# A nanobody against a HigA-family antidote protein

The target, a bacterial addiction module antidote protein of the HigA family, posed a problem of mixed chemistry. The site combined helices with loops, and placed acidic and neutral polar side chains among hydrophobic ones. A binder had to cover the nonpolar surface while finding partners for the polar groups that it shielded from water. Every structure and every effect on binding described here came from a computational model's assessment of the interface, and none was measured.

Target sequence: MTIQRQHLDQIDFSDVAEGADLMPPVTPGEILRTDFMEPLGLSANALAKALHVPPNRITAILNGTRSITADTALRLARYFKTTPQSWLNLQKNYELEVAKRTVGRAIETEVEPYAA

Starting nanobody: QVQLQESGGGLVQPGGSLRLSCAASGSTLSGYSVGWYRQVPGKERELVATINFLGGTNFADSARGRFTISRGNAKNTVYLQMNNLKPEDTAVYYCWSYTLFNGFSLTWGQGTQVTVSS

Computed backbone of the complex, before any changes:
């Protein structure tokens, strides 16, 4: 499941009362937009052309409706001189934080740690 | 691993100013994007300001024109200068940072209380 920033605003965080004080997760698309594209003056179309991907792949990532896959991570890493692992870890961290807030308590209740 | 410590919070009268500091230990903030969130108990957390690893800044509408964000001369500190403070600015302010270089890293601090009251 891919979760957009608007969907994050609709997720009820009231049950996250523990001291973890979790920030709303920043989507990978928001980081791509604010930290890479905007400072470099890149439009979604310009980036898609540079990465040799359809423009809707980039716009979907920016809108949070599409995750960063390995193929996209390789292209982003080559273009922006980062590593593919950085983009994949960003995506995984986002997915984990969303899952913690939506299903985390239920999982902690129904799944017992392996006992020796 | 970068560890972050906020400071500079406190009690201030409406119209006053505070300067929050976010200090990194264990490493510098070179190559990191840094931001400030705030949270009023019982309400959604609000992004206040960011400064990206290239020095570009961004502000929430509620902060634009009143707050500025900057990096200190030392490479391990980011400041949030808050001017013309209003009661609705009362919140716990959290610094957070991330980088996509040398693998993804995301860290945030414990927060500092800002209270705007007469």
């Amino acid at each position: 499941m891919t979760i957009q920033r608007q969907h994050l605003d609709q997720i009820d965080f009231s049950d996250v009362a523990e001291g973890a004080d979790l920030m709303p997760p920043v989507t990978p698309g928001e980081i791509l937009r604010t930290d890479f594209m905007e400072p470099l003056g890149l439009s979604a179309n310009a980036l898609a052309k540079a990465l040799h991907v359809p423009p809707n792949r980039i716009t979907a990532i920016l809108n949070g409706t599409r995750s960063i896959t390995a193929d996209t991570a390789l292209r982003l890493a080559r273009y922006f001189k980062t590593t593919p692992q950085s983009w994949l870890n960003l995506q995984k961290n986002y997915e984990l934080e969303v899952a913690k807030r939506t299903v985390g308590r239920a999982i902690e209740t129904e799944v017992e740690p392996y006992a020796a | 691993q970068v560890q972050l410590q906020e400071s500079g919070g406190g009690l201030v009268q409406p119209g006053g100013s505070l300067r929050l500091s976010c200090a990194a230990s264990g490493s510098t903030l070179s190559g990191y994007s840094v931001g400030w969130y705030r949270q009023v108990p019982g309400k959604e957390r609000e992004l206040v300001a960011t400064i990206n690893f290239l020095g570009g800044t961004n502000f929430a509408d509620s902060a634009r024109g009143r707050f500025t964000i900057s990096r200190g001369n030392a490479k391990n500190t980011v400041y949030l200068q808050m001017n013309n403070l209003k009661p609705e600015d009362t919140a716990v302010y959290y610094c957070w940072s991330y980088t996509l270089f040398n693998g993804f890293s995301l860290t945030w601090g414990q927060g500092t209380q800002v209270t705007v009251s007469s």

Residues were numbered sequentially along each chain, without an antibody numbering scheme. Each trial made one or two replacements in the nanobody and was compared with the best design so far, the current lead.

## The CDR3 contact with the Ser86 helix

The first trial made the replacement Phe104→Tyr in CDR3, where the phenylalanine lay against the target's Ser86, Asn89, Leu90 and Asn93. With this change, the target was predicted to find the nanobody a looser partner. No reliable binding geometry emerged, so the cost of the added hydroxyl could not be traced to any contact.

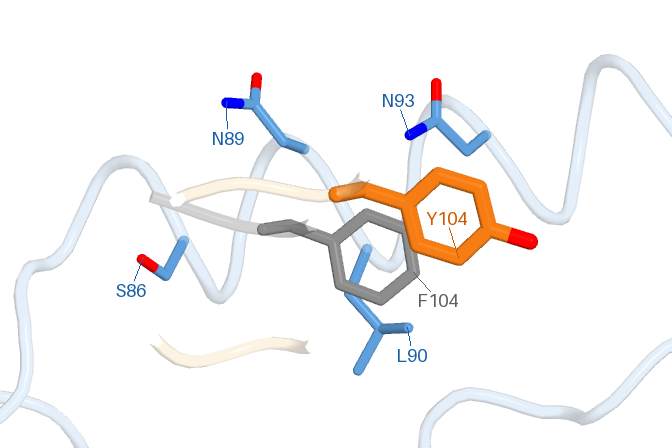
Phe104→Tyr beside target Ser86, Asn89, Leu90 and Asn93, with the old side chain in gray, the new one in orange and target residues in blue. These views use one predicted model apiece and draw its polar contacts as dashes; only those that persist from model to model count as bonds in the text.

## The surface around Asp35

The second trial combined Ser33→Pro in CDR1 with Tyr98→Leu in CDR3. Both original residues hydrogen-bonded to the target's Asp35, and the tyrosine also packed against target Ile31 and Asp35. The predicted verdict on binding was unfavorable, and the complex could not be modelled with confidence. Removing two hydroxyl donors from one carboxylate was a plausible cause, although neither replacement could be blamed individually.

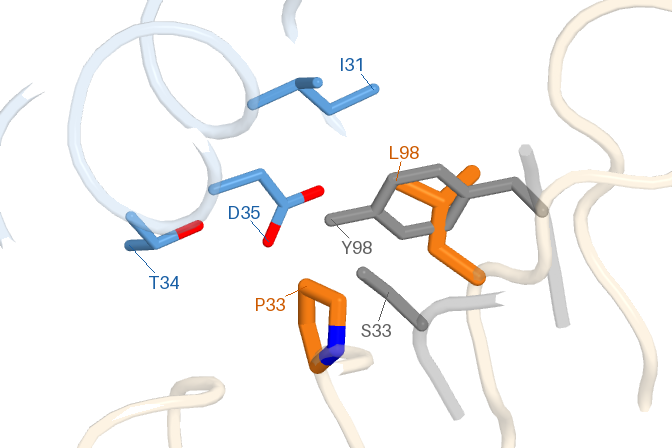
Ser33→Pro and Tyr98→Leu near target Ile31, Thr34 and Asp35.

Ser33→Phe was next paired with Asn52→Arg. The serine bonded to target Asp35, while the asparagine, in CDR2, only grazed target Thr34, Asp35 and Pro39. Together the replacements seemed to diminish predicted affinity, again leaving the placement uncertain. Two large side chains may have crowded this surface, and the serine's hydroxyl was gone as well.

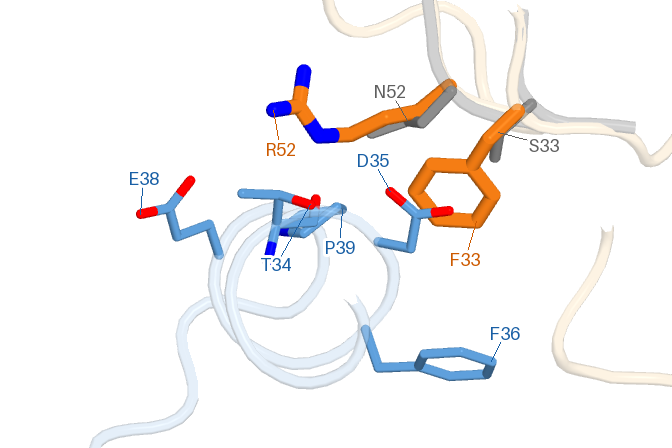
Ser33→Phe and Asn52→Arg laid onto the earlier design's pose, near target Thr34, Asp35 and Glu38.

The fourth trial changed that lightly engaged asparagine alone, as Asn52→His. The variant probably bound the target less well, according to the model. With no dependable pose to inspect, a poor fit of the imidazole ring remained conjecture.

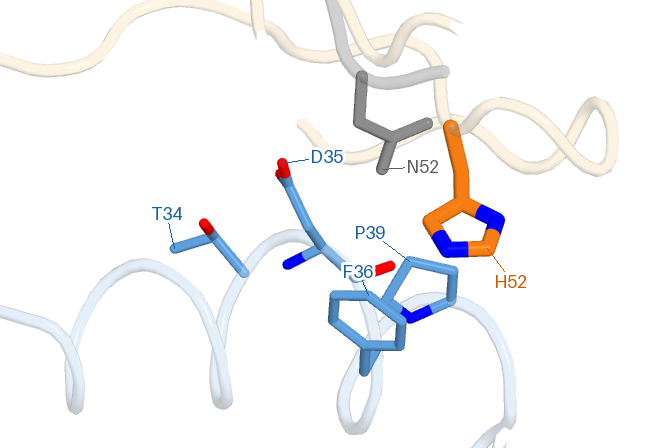
Asn52→His near target Thr34, Asp35, Phe36 and Pro39.

Asn52→Thr followed, at the same marginal contact with target Thr34, Asp35 and Pro39. The target was predicted to find this nanobody a far tighter partner, and it became the current lead. Thr52 packed against target Asp35, and the pose shifted. Binder Leu54 reached target Leu40, while the backbones of binder Gly103 and Phe104 gained hydrogen bonds to target Asn89 and Ser86, respectively. The compact threonine apparently let the whole binding face settle more closely, with benefits well beyond its own contact.

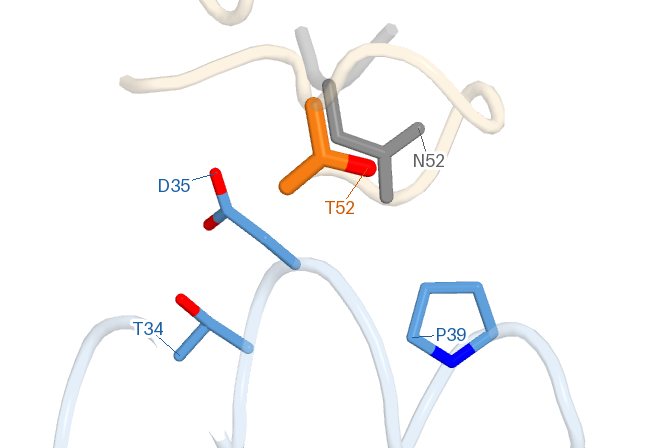
Asn52→Thr near target Thr34, Asp35 and Pro39.

## The aromatic and aliphatic contacts of CDR3

The sixth trial introduced Phe104→Met into the new lead, whose phenylalanine touched target Ser86, Asn89, Leu90 and Asn93. Binding was computed to have worsened. Methionine retained the backbone hydrogen bond to Ser86 and most of the packing, but no longer reached Asn93. A flexible chain presumably covered this helical surface less completely than a flat ring.

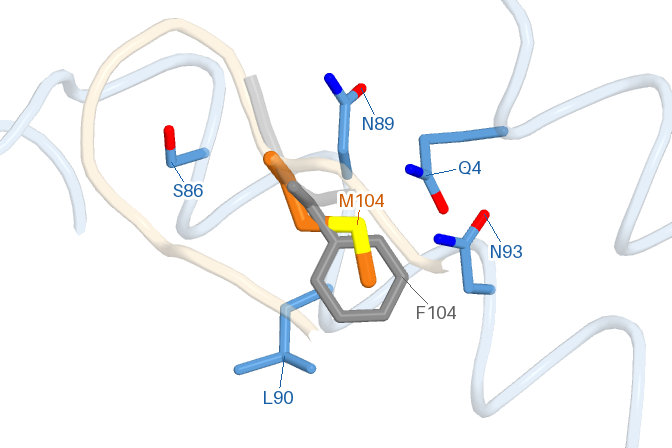
Phe104→Met beside target Ser86, Asn89, Leu90 and Asn93.

Tyr98→Met replaced the ring that rested on target Ile31 and donated a hydrogen bond to target Asp35. It appeared to diminish predicted affinity greatly. The nanobody adopted a different pose, with Met98 against target Ala99 and Val103. This suggested that the tyrosine's combination of ring and hydroxyl helped to fix the original orientation.

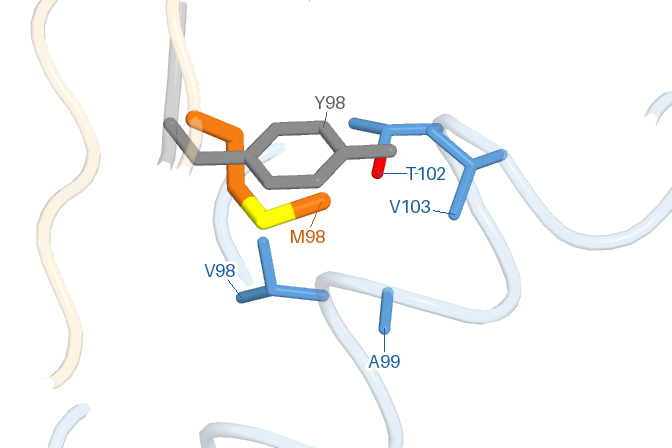
Tyr98→Met with target Val98, Ala99, Thr102 and Val103, the old binder laid onto the new pose.

The eighth trial made Leu106→Tyr, at a CDR3 position that packed against Met23 in a target loop. The model indicated that this variant probably bound better, and it was carried forward as the current lead. Tyr106 kept the Met23 contact and added a hydrogen bond to the backbone of target Asp21. Binder Thr52, Trp96 and Phe104 also gained packing against target Thr34, Val26 and Met23, respectively. Tyrosine likely suited the loop because it could both cover a hydrophobic side chain and bond to exposed backbone.

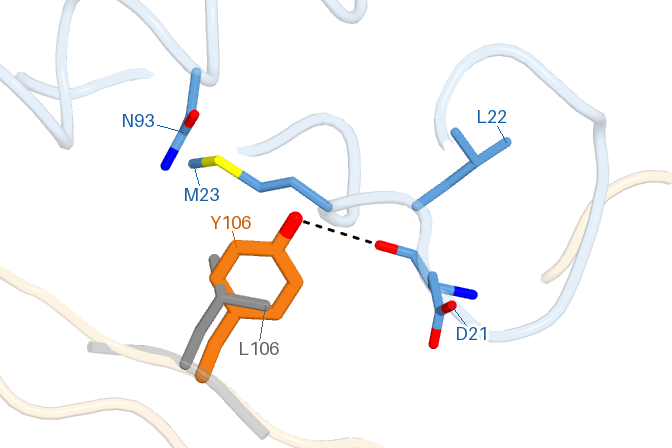
Leu106→Tyr beside target Asp21, Leu22 and Met23.

Phe101→Tyr and Phe104→Tyr were then made together. The first ring touched target Thr82, and the second spanned target Met23 and the Ser86 helix. The target was expected to find this an essentially unchanged partner, so the current lead stood. Tyr101 added packing on target Phe36 and a hydrogen bond to the backbone of target Phe80. However, Tyr104 lacked the Met23 contact, and binder Tyr106 and Trp108 lost their bonds to the target backbone at Asp21 and Ala20. Gains and losses may have cancelled.

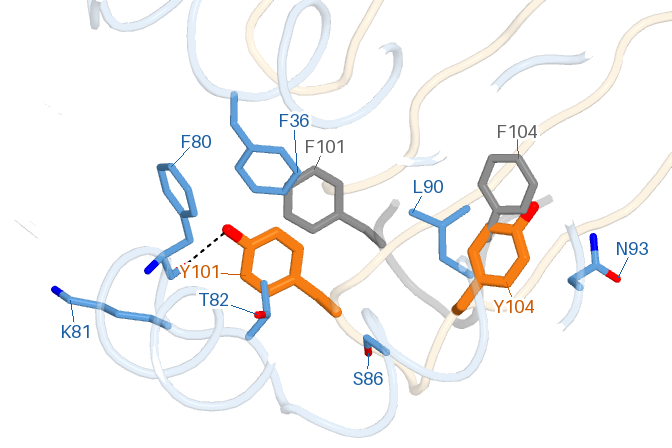
Phe101→Tyr and Phe104→Tyr among target Phe36, Phe80, Thr82, Ser86 and Leu90.

## The CDR2 and CDR3 sides of the site

The tenth trial, Phe53→Arg, altered a CDR2 residue that lay against target Asp35 and Phe36. The computed verdict was much weaker binding. Arginine made a hydrogen bond to the Asp35 backbone, but no salt bridge, and the ring's packing vanished. Although binder Phe101 gained contact with target Phe36, binder Leu54 left target Leu40 and Trp108 lost its bond to target Ala20. Despite the nearby acid, this position seemed to need nonpolar surface more than charge.

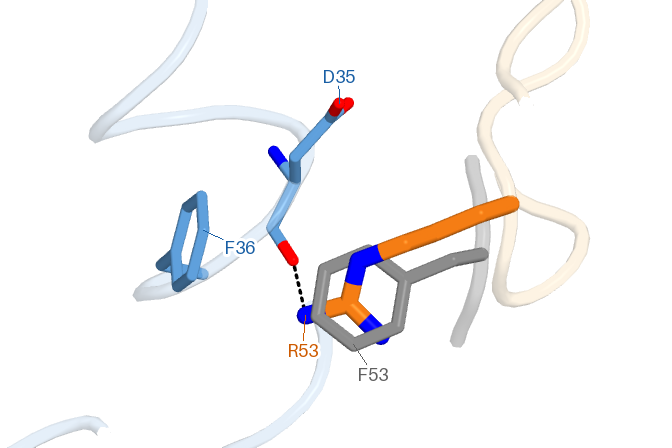
Phe53→Arg beside target Asp35 and Phe36.

Phe104→Gly removed the side chain that bridged target Met23 and the Ser86 helix. This seemed to reduce modelled affinity sharply. Of the position's contacts, only the backbone bond to Ser86 survived. Binder Tyr106 gave up target Asp21 and Met23 for Asn93, and Trp108 lost its bond to target Ala20. The ring therefore appeared to support its neighbors as well as covering the target.

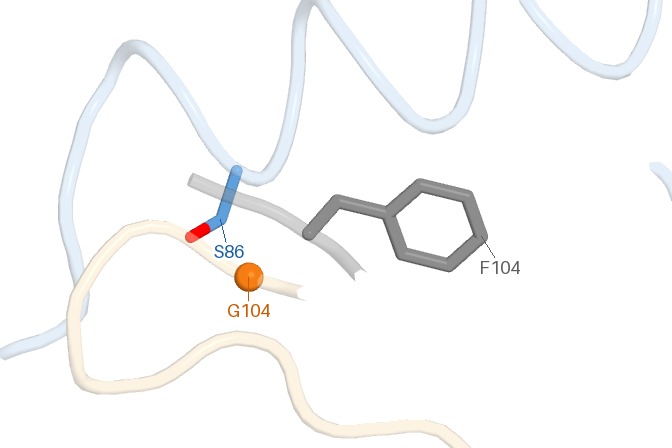
Phe104→Gly with target Ser86, the old binder laid onto the new pose.

In the twelfth trial, Thr52→Ile replaced the residue nestled against target Thr34 and Asp35. The variant probably bound far worse, by the model's estimate. Isoleucine touched target Asp35 and Pro39 but not Thr34. Since both side chains are β-branched, branching alone was insufficient, and threonine's smaller size or its hydroxyl was the likelier advantage.

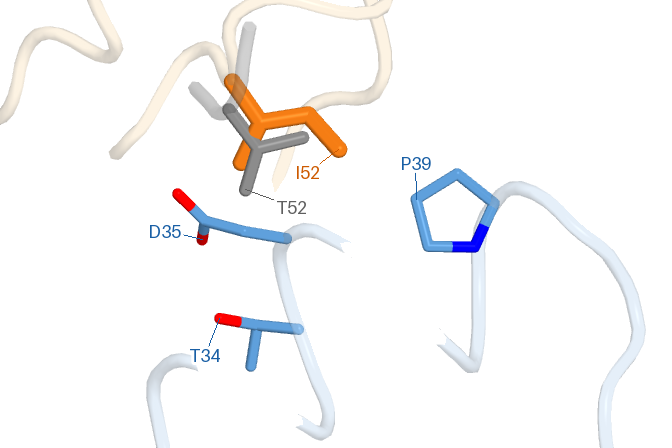
Thr52→Ile near target Thr34, Asp35 and Pro39.

Thr52→Asn restored the starting residue at that same contact with target Thr34 and Asp35. The target was predicted to find the revertant a much looser partner, and no trustworthy pose was obtained. Tyr106 evidently could not compensate for the loss of threonine.

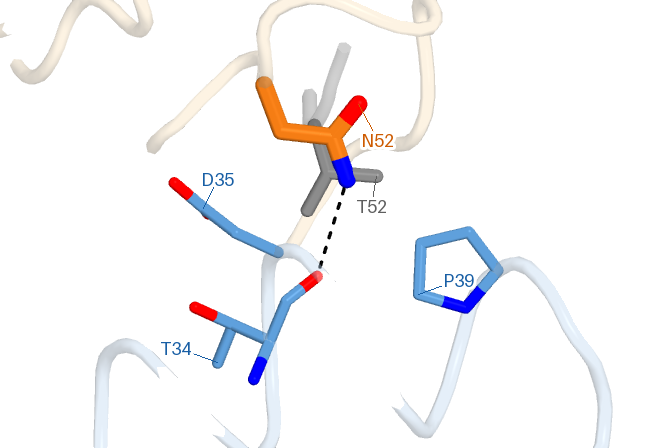
Thr52→Asn near target Thr34, Asp35 and Pro39.

The fourteenth trial joined Gly56→Asn, at a CDR2 position that brushed target Pro39, with Phe104→Tyr on the ring spanning target Met23 and the Ser86 helix. Predicted binding held about steady, and the current lead was retained. Asn56 packed on Pro39, and Tyr104 preserved the phenylalanine's contacts. Binder Trp96 exchanged target Val26 for Met23, and Trp108 lost its bond to target Ala20. Tyrosine at 104 thus seemed tolerable in both later pairings, although it had been unfavorable alone in the starting design.

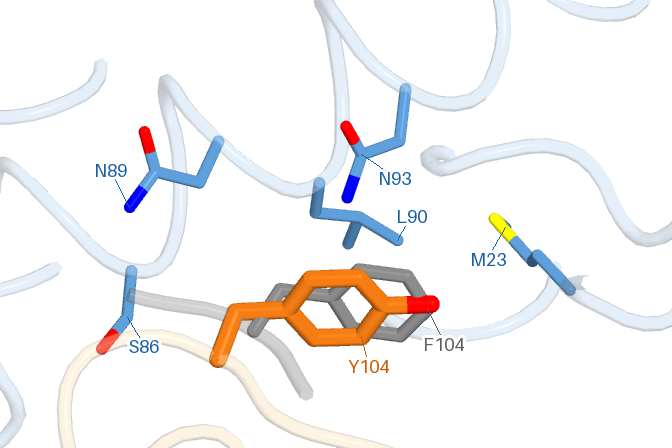
Phe104→Tyr with target Met23, Ser86, Asn89, Leu90 and Asn93, the old binder laid onto the new pose.

Thr52→Asn was then combined with Tyr98→Phe. The threonine touched target Thr34 and Asp35, while the tyrosine packed on target Ile31 and bonded to Asp35. The pair appeared to lower computed affinity severely, and the model found no convincing arrangement. Because the reversion had been very damaging by itself, the trial could not establish the value of the tyrosine hydroxyl.

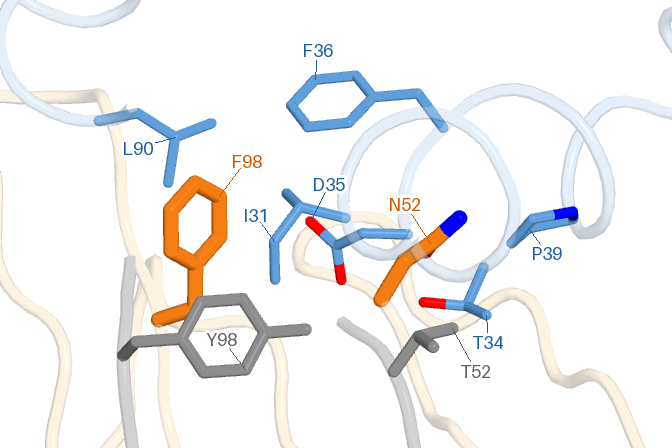
Thr52→Asn and Tyr98→Phe near target Ile31, Thr34, Asp35 and Pro39.

The sixteenth trial made Phe101→Asp, at the CDR3 ring resting on target Thr82. In the prediction, this variant probably bound far worse, and its placement was unresolved. A short carboxylate would be poorly suited to the largely nonpolar surroundings of target Phe36 and Phe80, where tyrosine had earlier been accommodated.

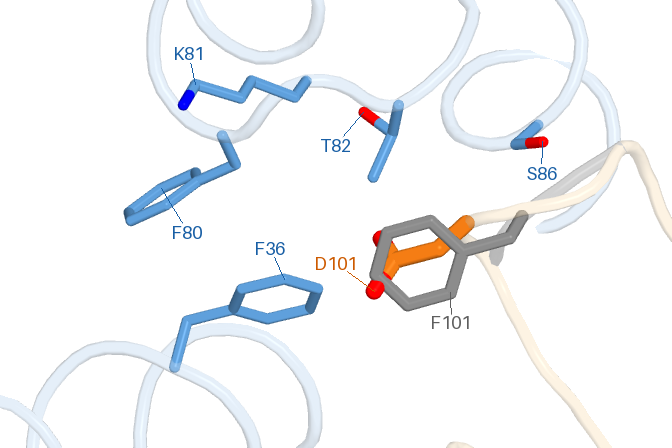
Phe101→Asp laid onto the earlier design's pose, near target Phe36, Phe80 and Thr82.

## The rim around Thr34 and Glu38

Gly31→Asp in CDR1 was tried with Asn58→Arg in CDR2. The glycine had no persistent contact with the target, and the asparagine only skimmed target Thr34 and Glu38. The target was predicted to find this nanobody a tighter partner, and both replacements entered the current lead. Arg58 packed on Thr34 and formed a salt bridge with Glu38, whereas Asp31 still had no steady partner. Binder Trp96, Phe101 and Tyr106 gained contacts with target Met23, Phe36 and Leu22, respectively. The charge pair was an attractive explanation, but this trial could not apportion the credit.

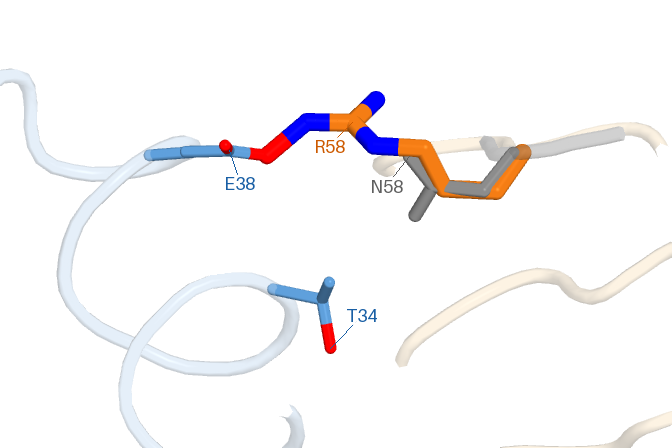
Asn58→Arg beside target Thr34 and Glu38.

Arg58→Ala truncated the side chain engaging target Thr34 and Glu38, leaving binder Asp31 in place. Binding was predicted to have worsened. Alanine made no lasting contact, binder Phe101 lost target Phe36, and Tyr106 lost both its packing on target Leu22 and a bond to the Met23 backbone. This supported a contribution from the arginine's reach and charge, while that of Asp31 remained unknown.

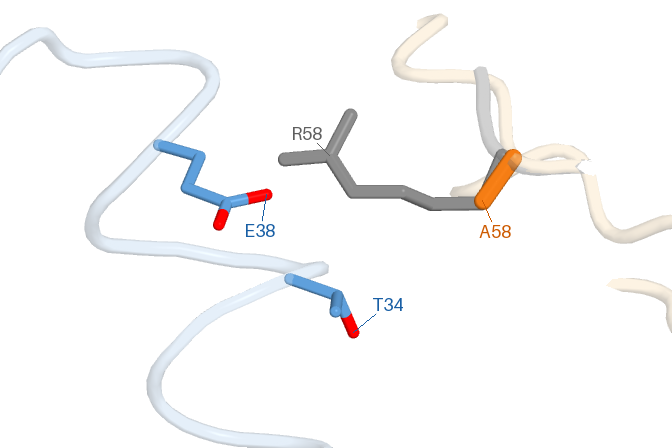
Arg58→Ala beside target Thr34 and Glu38.

## What the site asked of a binder

The best design overall was that of the seventeenth trial, carrying Gly31→Asp, Asn52→Thr, Asn58→Arg and Leu106→Tyr. It was predicted to bind far better than the starting nanobody, with a confidently modelled interface.

Final nanobody: QVQLQESGGGLVQPGGSLRLSCAASGSTLSDYSVGWYRQVPGKERELVATITFLGGTRFADSARGRFTISRGNAKNTVYLQMNNLKPEDTAVYYCWSYTLFNGFSYTWGQGTQVTVSS

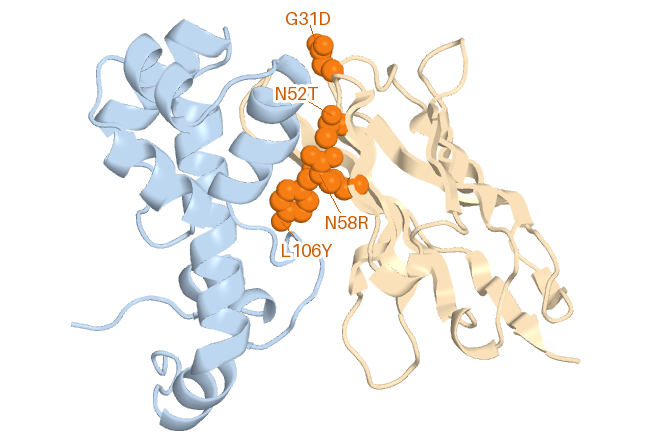
The whole final complex, with the target in pale blue, the binder in pale orange and side chains that differ from the start as orange spheres.

Along the target helix bearing Asp35, the predictions favored a small threonine at binder position 52, phenylalanine at 53 and tyrosine at 98. Arginine at 58 could reach target Glu38. Binder Ser33 supplied another hydrogen bond to Asp35, although it was never varied alone.

Elsewhere, the predictions favored aromatic side chains in CDR3: a ring at 101 against target Phe36 and Thr82, phenylalanine at 104 between target Met23 and the Ser86 helix, and tyrosine at 106 to bond with the target loop's backbone. Binder Leu100, against target Phe36, Ser86, Trp87 and Leu90, and framework Glu44, paired with target Arg101, also contributed contacts but were untested.

The predictions weighed against asparagine, histidine or isoleucine at binder position 52, methionine at 98, and methionine or glycine at 104. They also disfavored arginine at 53 and aspartate at 101. Charge was best placed at the rim opposite a complementary residue, with the aromatic packing left intact.